Student: A loop tyrosine sits amid several lysines at this site on a bacterial N-acetyltransferase. The target sequence is: MSTISSDVYINPTAVVEDNVSIGSGTKVWHHCHIREGAKIGENCVLGKNVYIDKGVVIGNGVKIQNNVSVYKGITLEDDVFIGPLAIFTNDPYPRAFLDWGDDKIVETIIRKGASIGAGSAIRCGIEIGKYAMIGMGAVITREVKPYELWIGNPAKLVGIVNKEGKRT

The starting minibinder is: SREERILAQIRRIEEEVEAQGEMDEEVREVLREAERLAREGERLSPEEKERILDGVFRLIDRYEENDRISDLFIKLLALGQQ

Folding the sequences together gives this model.
């Protein structure tokens, strides 16, 4: 049975499966698909066509822009921003002819306050540190420490930002 | 020099933390280790460098609600990256 606060907005085109919890103030826009067992915090925004996989946990104040899939194994902490068309995966060695199984899934963690730029790609199995900022179109292949700014493909550390995202 | 700017930033942190009455043994230890990293970085193992940086990150987290102190530590990180 789902536990969805009375002030949550869910667009009629969204599909929300059983056993989902959604916190107060969260908005779920057009064509979202929220799988069974997902837990979404308060005051989040899920943009158009966002996919939240089974059992995924999303913190409070998270903003996920259009056309993002948050697969099993991915954790988004509070106040994370995910730009449109950002790409996550969860299997580092995918093969179509091998069995599909949870034992192949690696964990990816996006820490509090981090911002993931539009169209970026995040290698599975890494951590993006608190308040880090990933430039649009960046391809992240390594761990990102807190407050770091990474840009490019492959992405490189180019600076440090403060909590407001300004270079320092 | 980069070393001189880092050492100056450590002194600014000390001054601000003292002025707010926030100086304690943890802060002193982290600043001492940061100073050592700035002066002797070439002689430190990667593990020692990571441990010292972890200390700085812990203090930034500890002072998350104190912008004056946390911004000074964040600037210290930025100087270390130059």
């Amino acid at each position: 049975m789902s536990t969805i606060s009375s002030d949550v907005y869910i667009n009629p085109t969204a599909v929300v499966e059983d056993n989902v919890s959604i916190g107060s103030g969260t908005k779920v826009w057009h064509h979202c698909h929220i799988r069974e067992g997902a837990k979404i915090g308060e005051n989040c925004v899920l943009g158009k066509n966002v996919y939240i996989d089974k059992g995924v946990v999303i913190g409070n104040g998270v903003k996920i822009q259009n056309n993002v899939s948050v697969y099993k194994g991915i954790t988004l902490e509070d106040d994370v921003f995910i730009g449109p068309l950002a790409i996550f995966t969860n299997d580092p060695y995918p093969r179509a002819f091998l069995d599909w199984g949870d034992d192949k899934i690696v964990e990816t963690i996006i820490r509090k306050g981090a911002s993931i730029g539009a169209g970026s790609a995040i290698r599975c199995g890494i951590e993006i540190g608190k308040y880090a900022m990933i430039g649009m179109g960046a391809v992240i292949t390594r761990e990102v420490k807190p407050y770091e700014l990474w840009i490019g493909n492959p992405a490189k550390l180019v600076g440090i930002v403060n909590k407001e995202g300004k270079r320092t | 020099s980069r070393e001189e700017r880092i050492l100056a930033q450590i002194r600014r942190i000390e001054e601000e933390v003292e002025a707010q009455g926030e100086m304690d043994e943890e802060v002193r230890e982290v600043l001492r280790e940061a100073e050592r990293l700035a002066r002797e970085g070439e002689r430190l193992s990667p593990e020692e460098k990571e441990r010292i940086l972890d200390g700085v990150f812990r203090l930034i987290d500890r002072y998350e609600e104190n912008d004056r102190i946390s911004d000074l530590f964040i600037k210290l990180l930025a100087l270390g990256q130059q």

How does it sit there?

Tutor: Its third helix meets the target's K130, K145, P146 and that tyrosine, Y147. A loop reaches K112, Y131 and K163, and the fourth helix lies along Y147, L157 and I160. Residues numbered above 100 are always the target's, the rest the binder's. Every structure and outcome here is a computed prediction, not a laboratory measurement. We compare each design with the best so far, the reference.

Student: Suppose someone swaps in V17→A and D61→V. Is that an upgrade?

Tutor: No, a predicted downgrade. V17, in helix 1, has no stable target contact, while D61, in helix 3, forms a salt bridge with K130. Valine cannot pair with a charge, but this design has no reliable placement, so either change could be responsible.

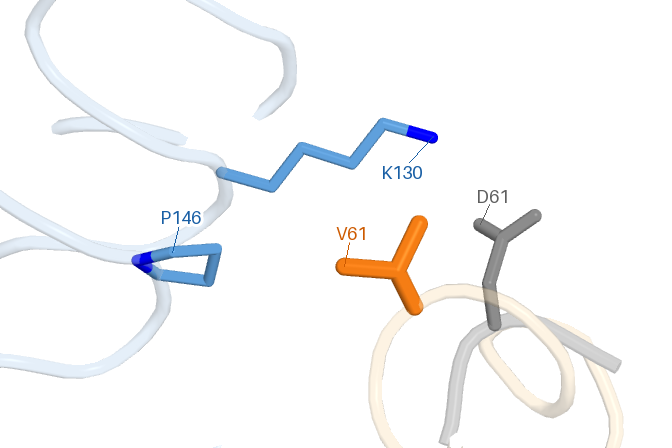
D61→V near K130 and P146, with the old side chain gray, the new orange and target residues blue. In every panel, a dashed line is a polar contact in that particular model; some don't hold up in repeat predictions, and the text doesn't count them.

Student: I only have budget for improvements. Does S70→N with I74→V and A78→G qualify?

Tutor: It qualifies; predicted binding goes up. In helix 4, N70 gains a hydrogen bond to Y147, V74 keeps Y147 but leaves N162, and G78 only grazes I160 and T168, where alanine nestled. The loop's E65 also gains a salt bridge with K112. Smaller side chains may let the helix settle, though the credit is shared. This becomes the reference.

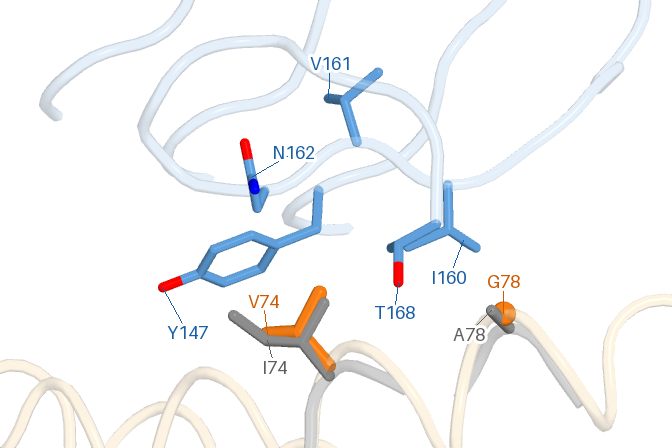
I74→V and A78→G beside Y147, I160, N162 and T168.

Student: How do E64→N and K75→L affect recognition?

Tutor: Predicted recognition suffers badly, with no dependable binding arrangement. The loop's E64 pairs with K112 and K130 and hydrogen-bonds to Y131 and, through a backbone contact, K163. Asparagine is shorter and uncharged. K75 merely brushes T168, making E64 the likelier loss.

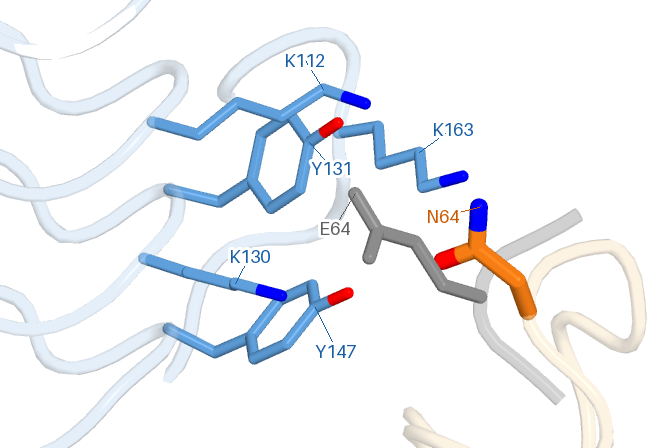
E64→N laid onto the earlier design's pose, near K112, K130 and Y131.

Student: What affinity change is expected for E50→D?

Tutor: None to speak of. The shorter acid in helix 3 gives up the salt bridge with K145 and hardly reaches it, suggesting that this pairing matters little. We keep E50.

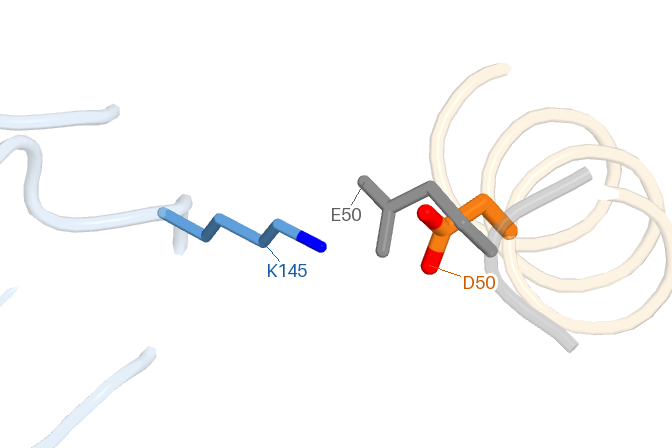
E50→D beside K145.

Student: With E25→D, F57→R and D61→V, does the binder hold on differently?

Tutor: Yes, it is predicted to lose hold. Position 25, in helix 2, stays off the target. In helix 3, F57 rests against K145 and P146; arginine stays against K145, despite their like charges, and pairs with E148. V61 loses the K130 bridge without replacing it, and E64 loses its hydrogen bond to Y131. Those losses may outweigh the gain.

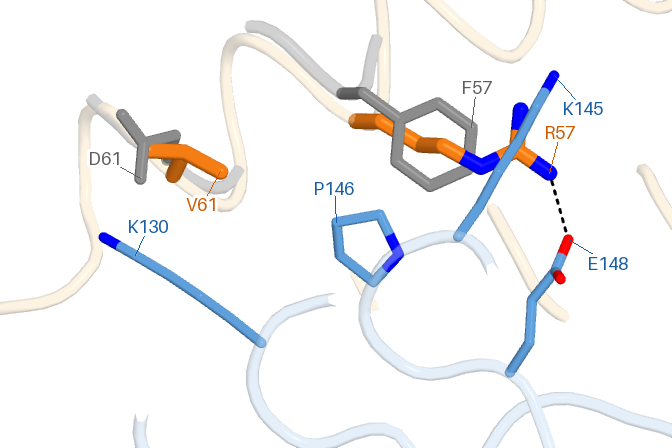
F57→R and D61→V with K130, K145, P146 and E148.

Student: I'm worried E64→Y with E65→A might wreck binding. Should I be?

Tutor: Yes, binding is predicted to worsen sharply, and the placement becomes uncertain. Both loop acids go, plausibly leaving K112 and K130 without the charges that anchor the loop.

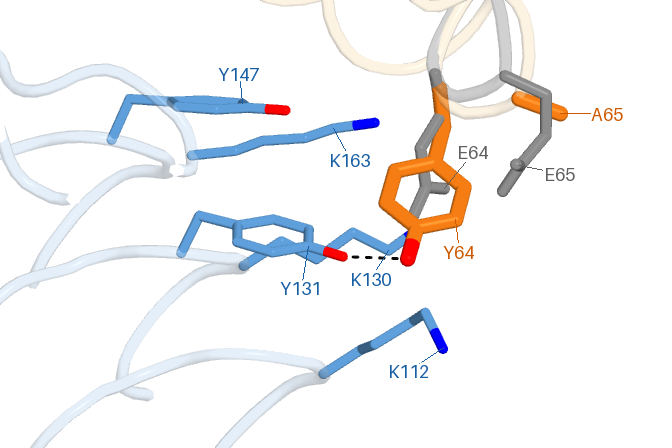
E64→Y and E65→A near K112, K130 and Y131.

Student: Would E65→R with G78→Q be an upgrade?

Tutor: No, a large predicted downgrade, without a trustworthy pose. Arginine puts a positive charge where E65 pairs with K112, and glutamine adds bulk facing I160 and T168. Repulsion, crowding or both could explain it.

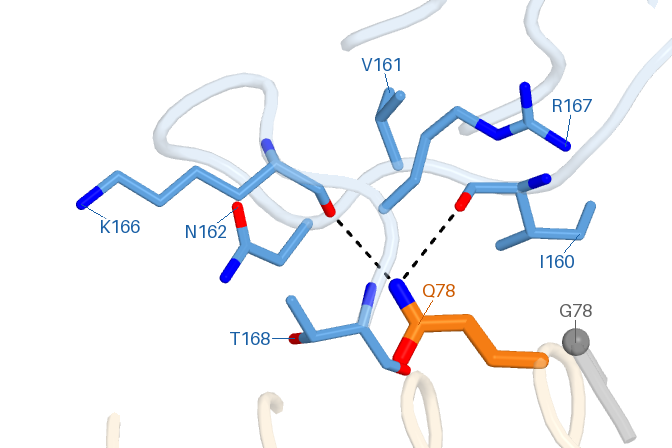
G78→Q near I160, N162 and T168.

Student: Does E65→A with V74→I earn a place in my budget?

Tutor: It doesn't; predicted binding goes down, and no clear pose emerges. Alanine removes E65's bridge to K112, and isoleucine enlarges the side chain against Y147. The starting design accommodates I74, so I lean toward blaming the lost charge, tentatively.

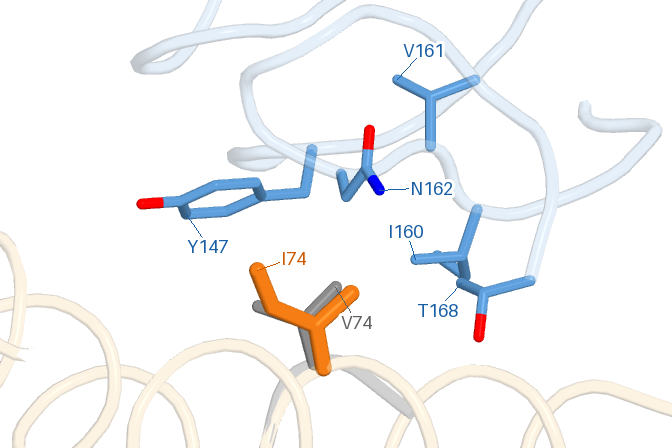
V74→I beside Y147, I160 and N162.

Student: Help me understand what E64→L and L77→V do to recognition.

Tutor: It suffers greatly in the prediction, which cannot place the binder reliably. Leucine offers none of E64's charge pairing or side-chain hydrogen bonding, and valine shortens L77, which lies against I160 from helix 4. Polar, aromatic and aliphatic replacements of E64 have now all fared badly, though always alongside another change.

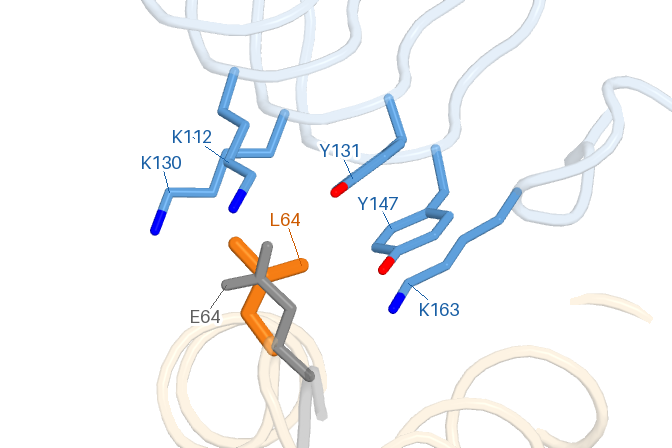
E64→L near K112, K130 and Y131.

Student: What should I expect for affinity with F57→R and K75→Q?

Tutor: A predicted increase. R57 again lies along K145 and forms a salt bridge with E148, which phenylalanine cannot do. Q75, like the lysine, only skims T168. That favors arginine as the cause, without isolating it, and suggests its companions caused the earlier setback. This is the new reference.

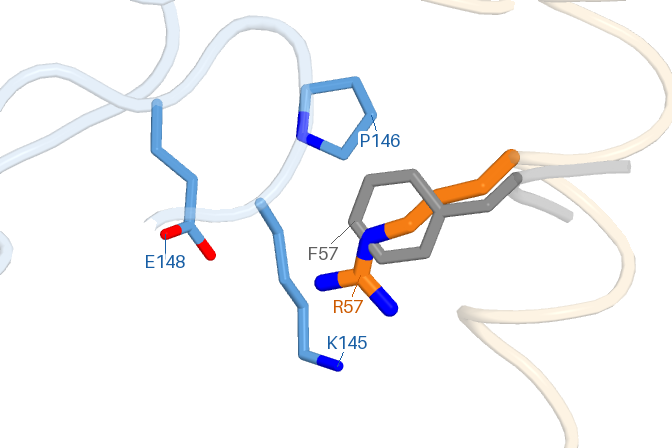
F57→R with K145, P146 and E148.

Student: Does Q81→R alter the binder's hold?

Tutor: Not really; the predicted hold is about the same. At the end of helix 4, both side chains lie across L157 and I160. Arginine adds a hydrogen bond to the V158 backbone, to no evident benefit. Q81 stays.

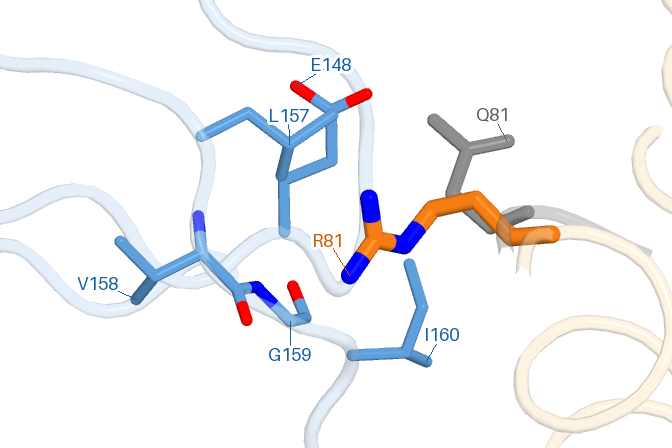
Q81→R beside L157, V158 and I160.

Student: Should I worry about L77→W?

Tutor: Yes, binding is predicted to be far worse, with no credible docking. This change comes alone, so the cost belongs to it. Leucine fits against I160, and tryptophan's rigid double ring is probably too large there.

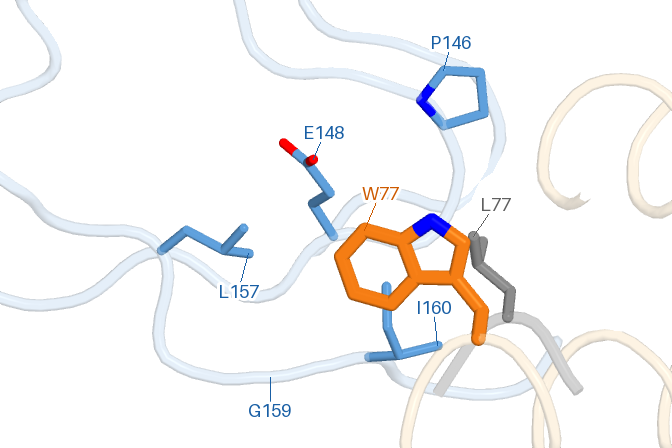
L77→W near P146, L157 and I160.

Student: Suppose we use E50→Q and R57→E. An upgrade?

Tutor: No, a predicted downgrade. Q50 scarcely reaches K145. E57 pairs with that lysine instead, but gives up arginine's contact along it and the E148 bridge. A new hydrogen bond from D71 to N162 doesn't compensate. Since losing E50's bridge was harmless earlier, I suspect position 57.

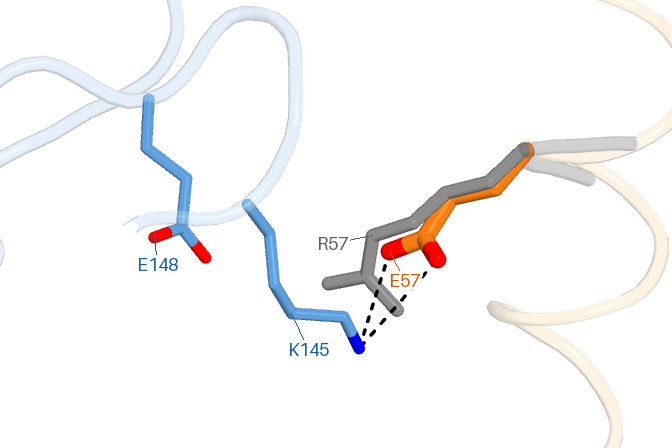
R57→E with K145 and E148.

Student: Does I60→A qualify for my budget?

Tutor: It qualifies; computed binding goes up. Alanine in helix 3 still touches Y147, and L77 now reaches that ring too. Trimming the side chain seemingly lets both helices close around the tyrosine. This becomes the reference.

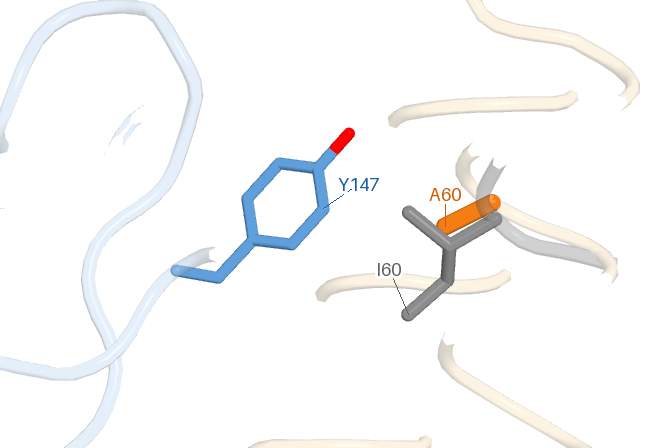
I60→A beside Y147.

Student: What happens to recognition with D54→K and V74→T?

Tutor: Predicted recognition suffers severely. D54, in helix 3, pairs with K145; lysine loses that contact and may be repelled. T74 keeps valine's current contacts with Y147 and N162 and adds a backbone hydrogen bond with T168, while D71 bonds to N162. The charge reversal looks the likelier cause, although a polar threonine against the ring could also cost something.

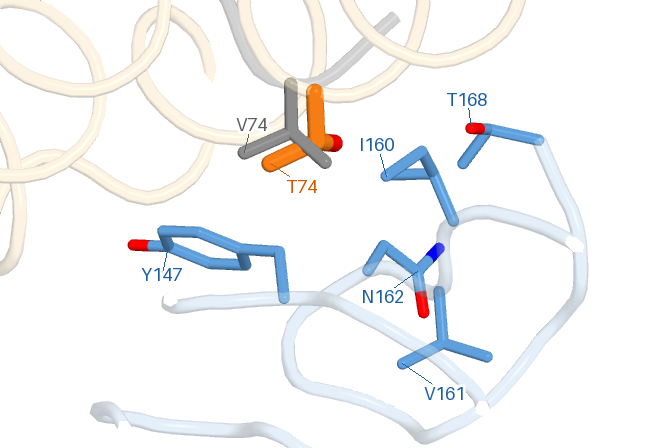
V74→T near Y147, N162 and T168.

Student: And the expected affinity change for E16→A with D61→I?

Tutor: A predicted increase, so both changes are kept. Position 16, in helix 1, stays off the target. I61 trades the K130 bridge for nonpolar contact with P146, while E64 loses some close contact with K112. Isoleucine may reach a surface that the shorter valine missed, but the backgrounds differ and E16→A could contribute.

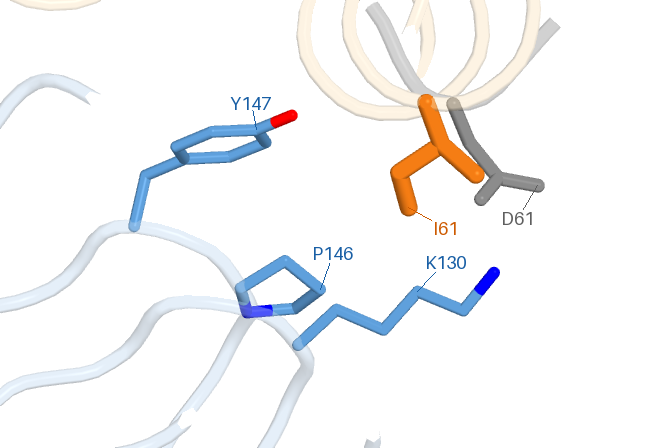
D61→I with K130, P146 and Y147.

Student: Which design comes out best overall?

Tutor: That last one, predicted to bind far better than the start, with a confidently modelled interface. It carries E16→A, F57→R, I60→A, D61→I, S70→N, I74→V, K75→Q and A78→G: SREERILAQIRRIEEAVEAQGEMDEEVREVLREAERLAREGERLSPEEKERILDGVRRLAIRYEENDRINDLFVQLLGLGQQ

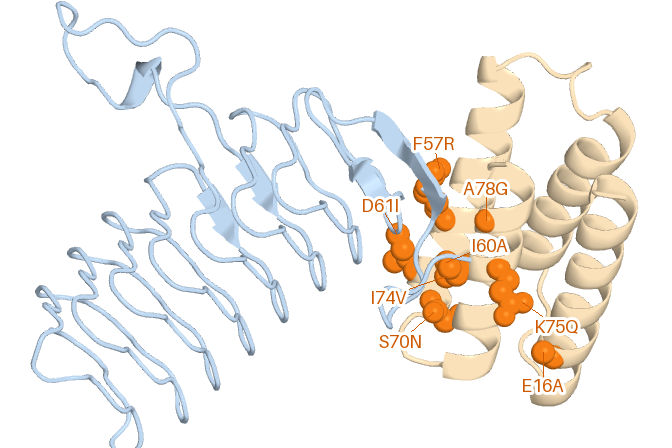
The final complex, with the target pale blue, the binder pale orange and side chains differing from the start as orange spheres.

Student: So what does this target want from a binder?

Tutor: The predictions favor a close, uncrowded fit around its Y147: alanine at binder position 60, valine at 74, a hydrogen-bonding asparagine at 70, and leucine at 77, which also covers I160. Glycine suits 78, and isoleucine at 61 covers P146.

Around that center they favor matched charges: E64 and E65 for the lysines at K112 and K130, D54 for K145, and R57 reaching E148. Positions 50 and 81 tolerate the similar side chains tried.

They disfavor tryptophan at 77 most clearly. From combined changes, they also argue against losing the acids at 54, 64 or 65, an acid at 57, valine at 61 and bulk at 78. An extra hydrogen bond alone need not improve predicted binding.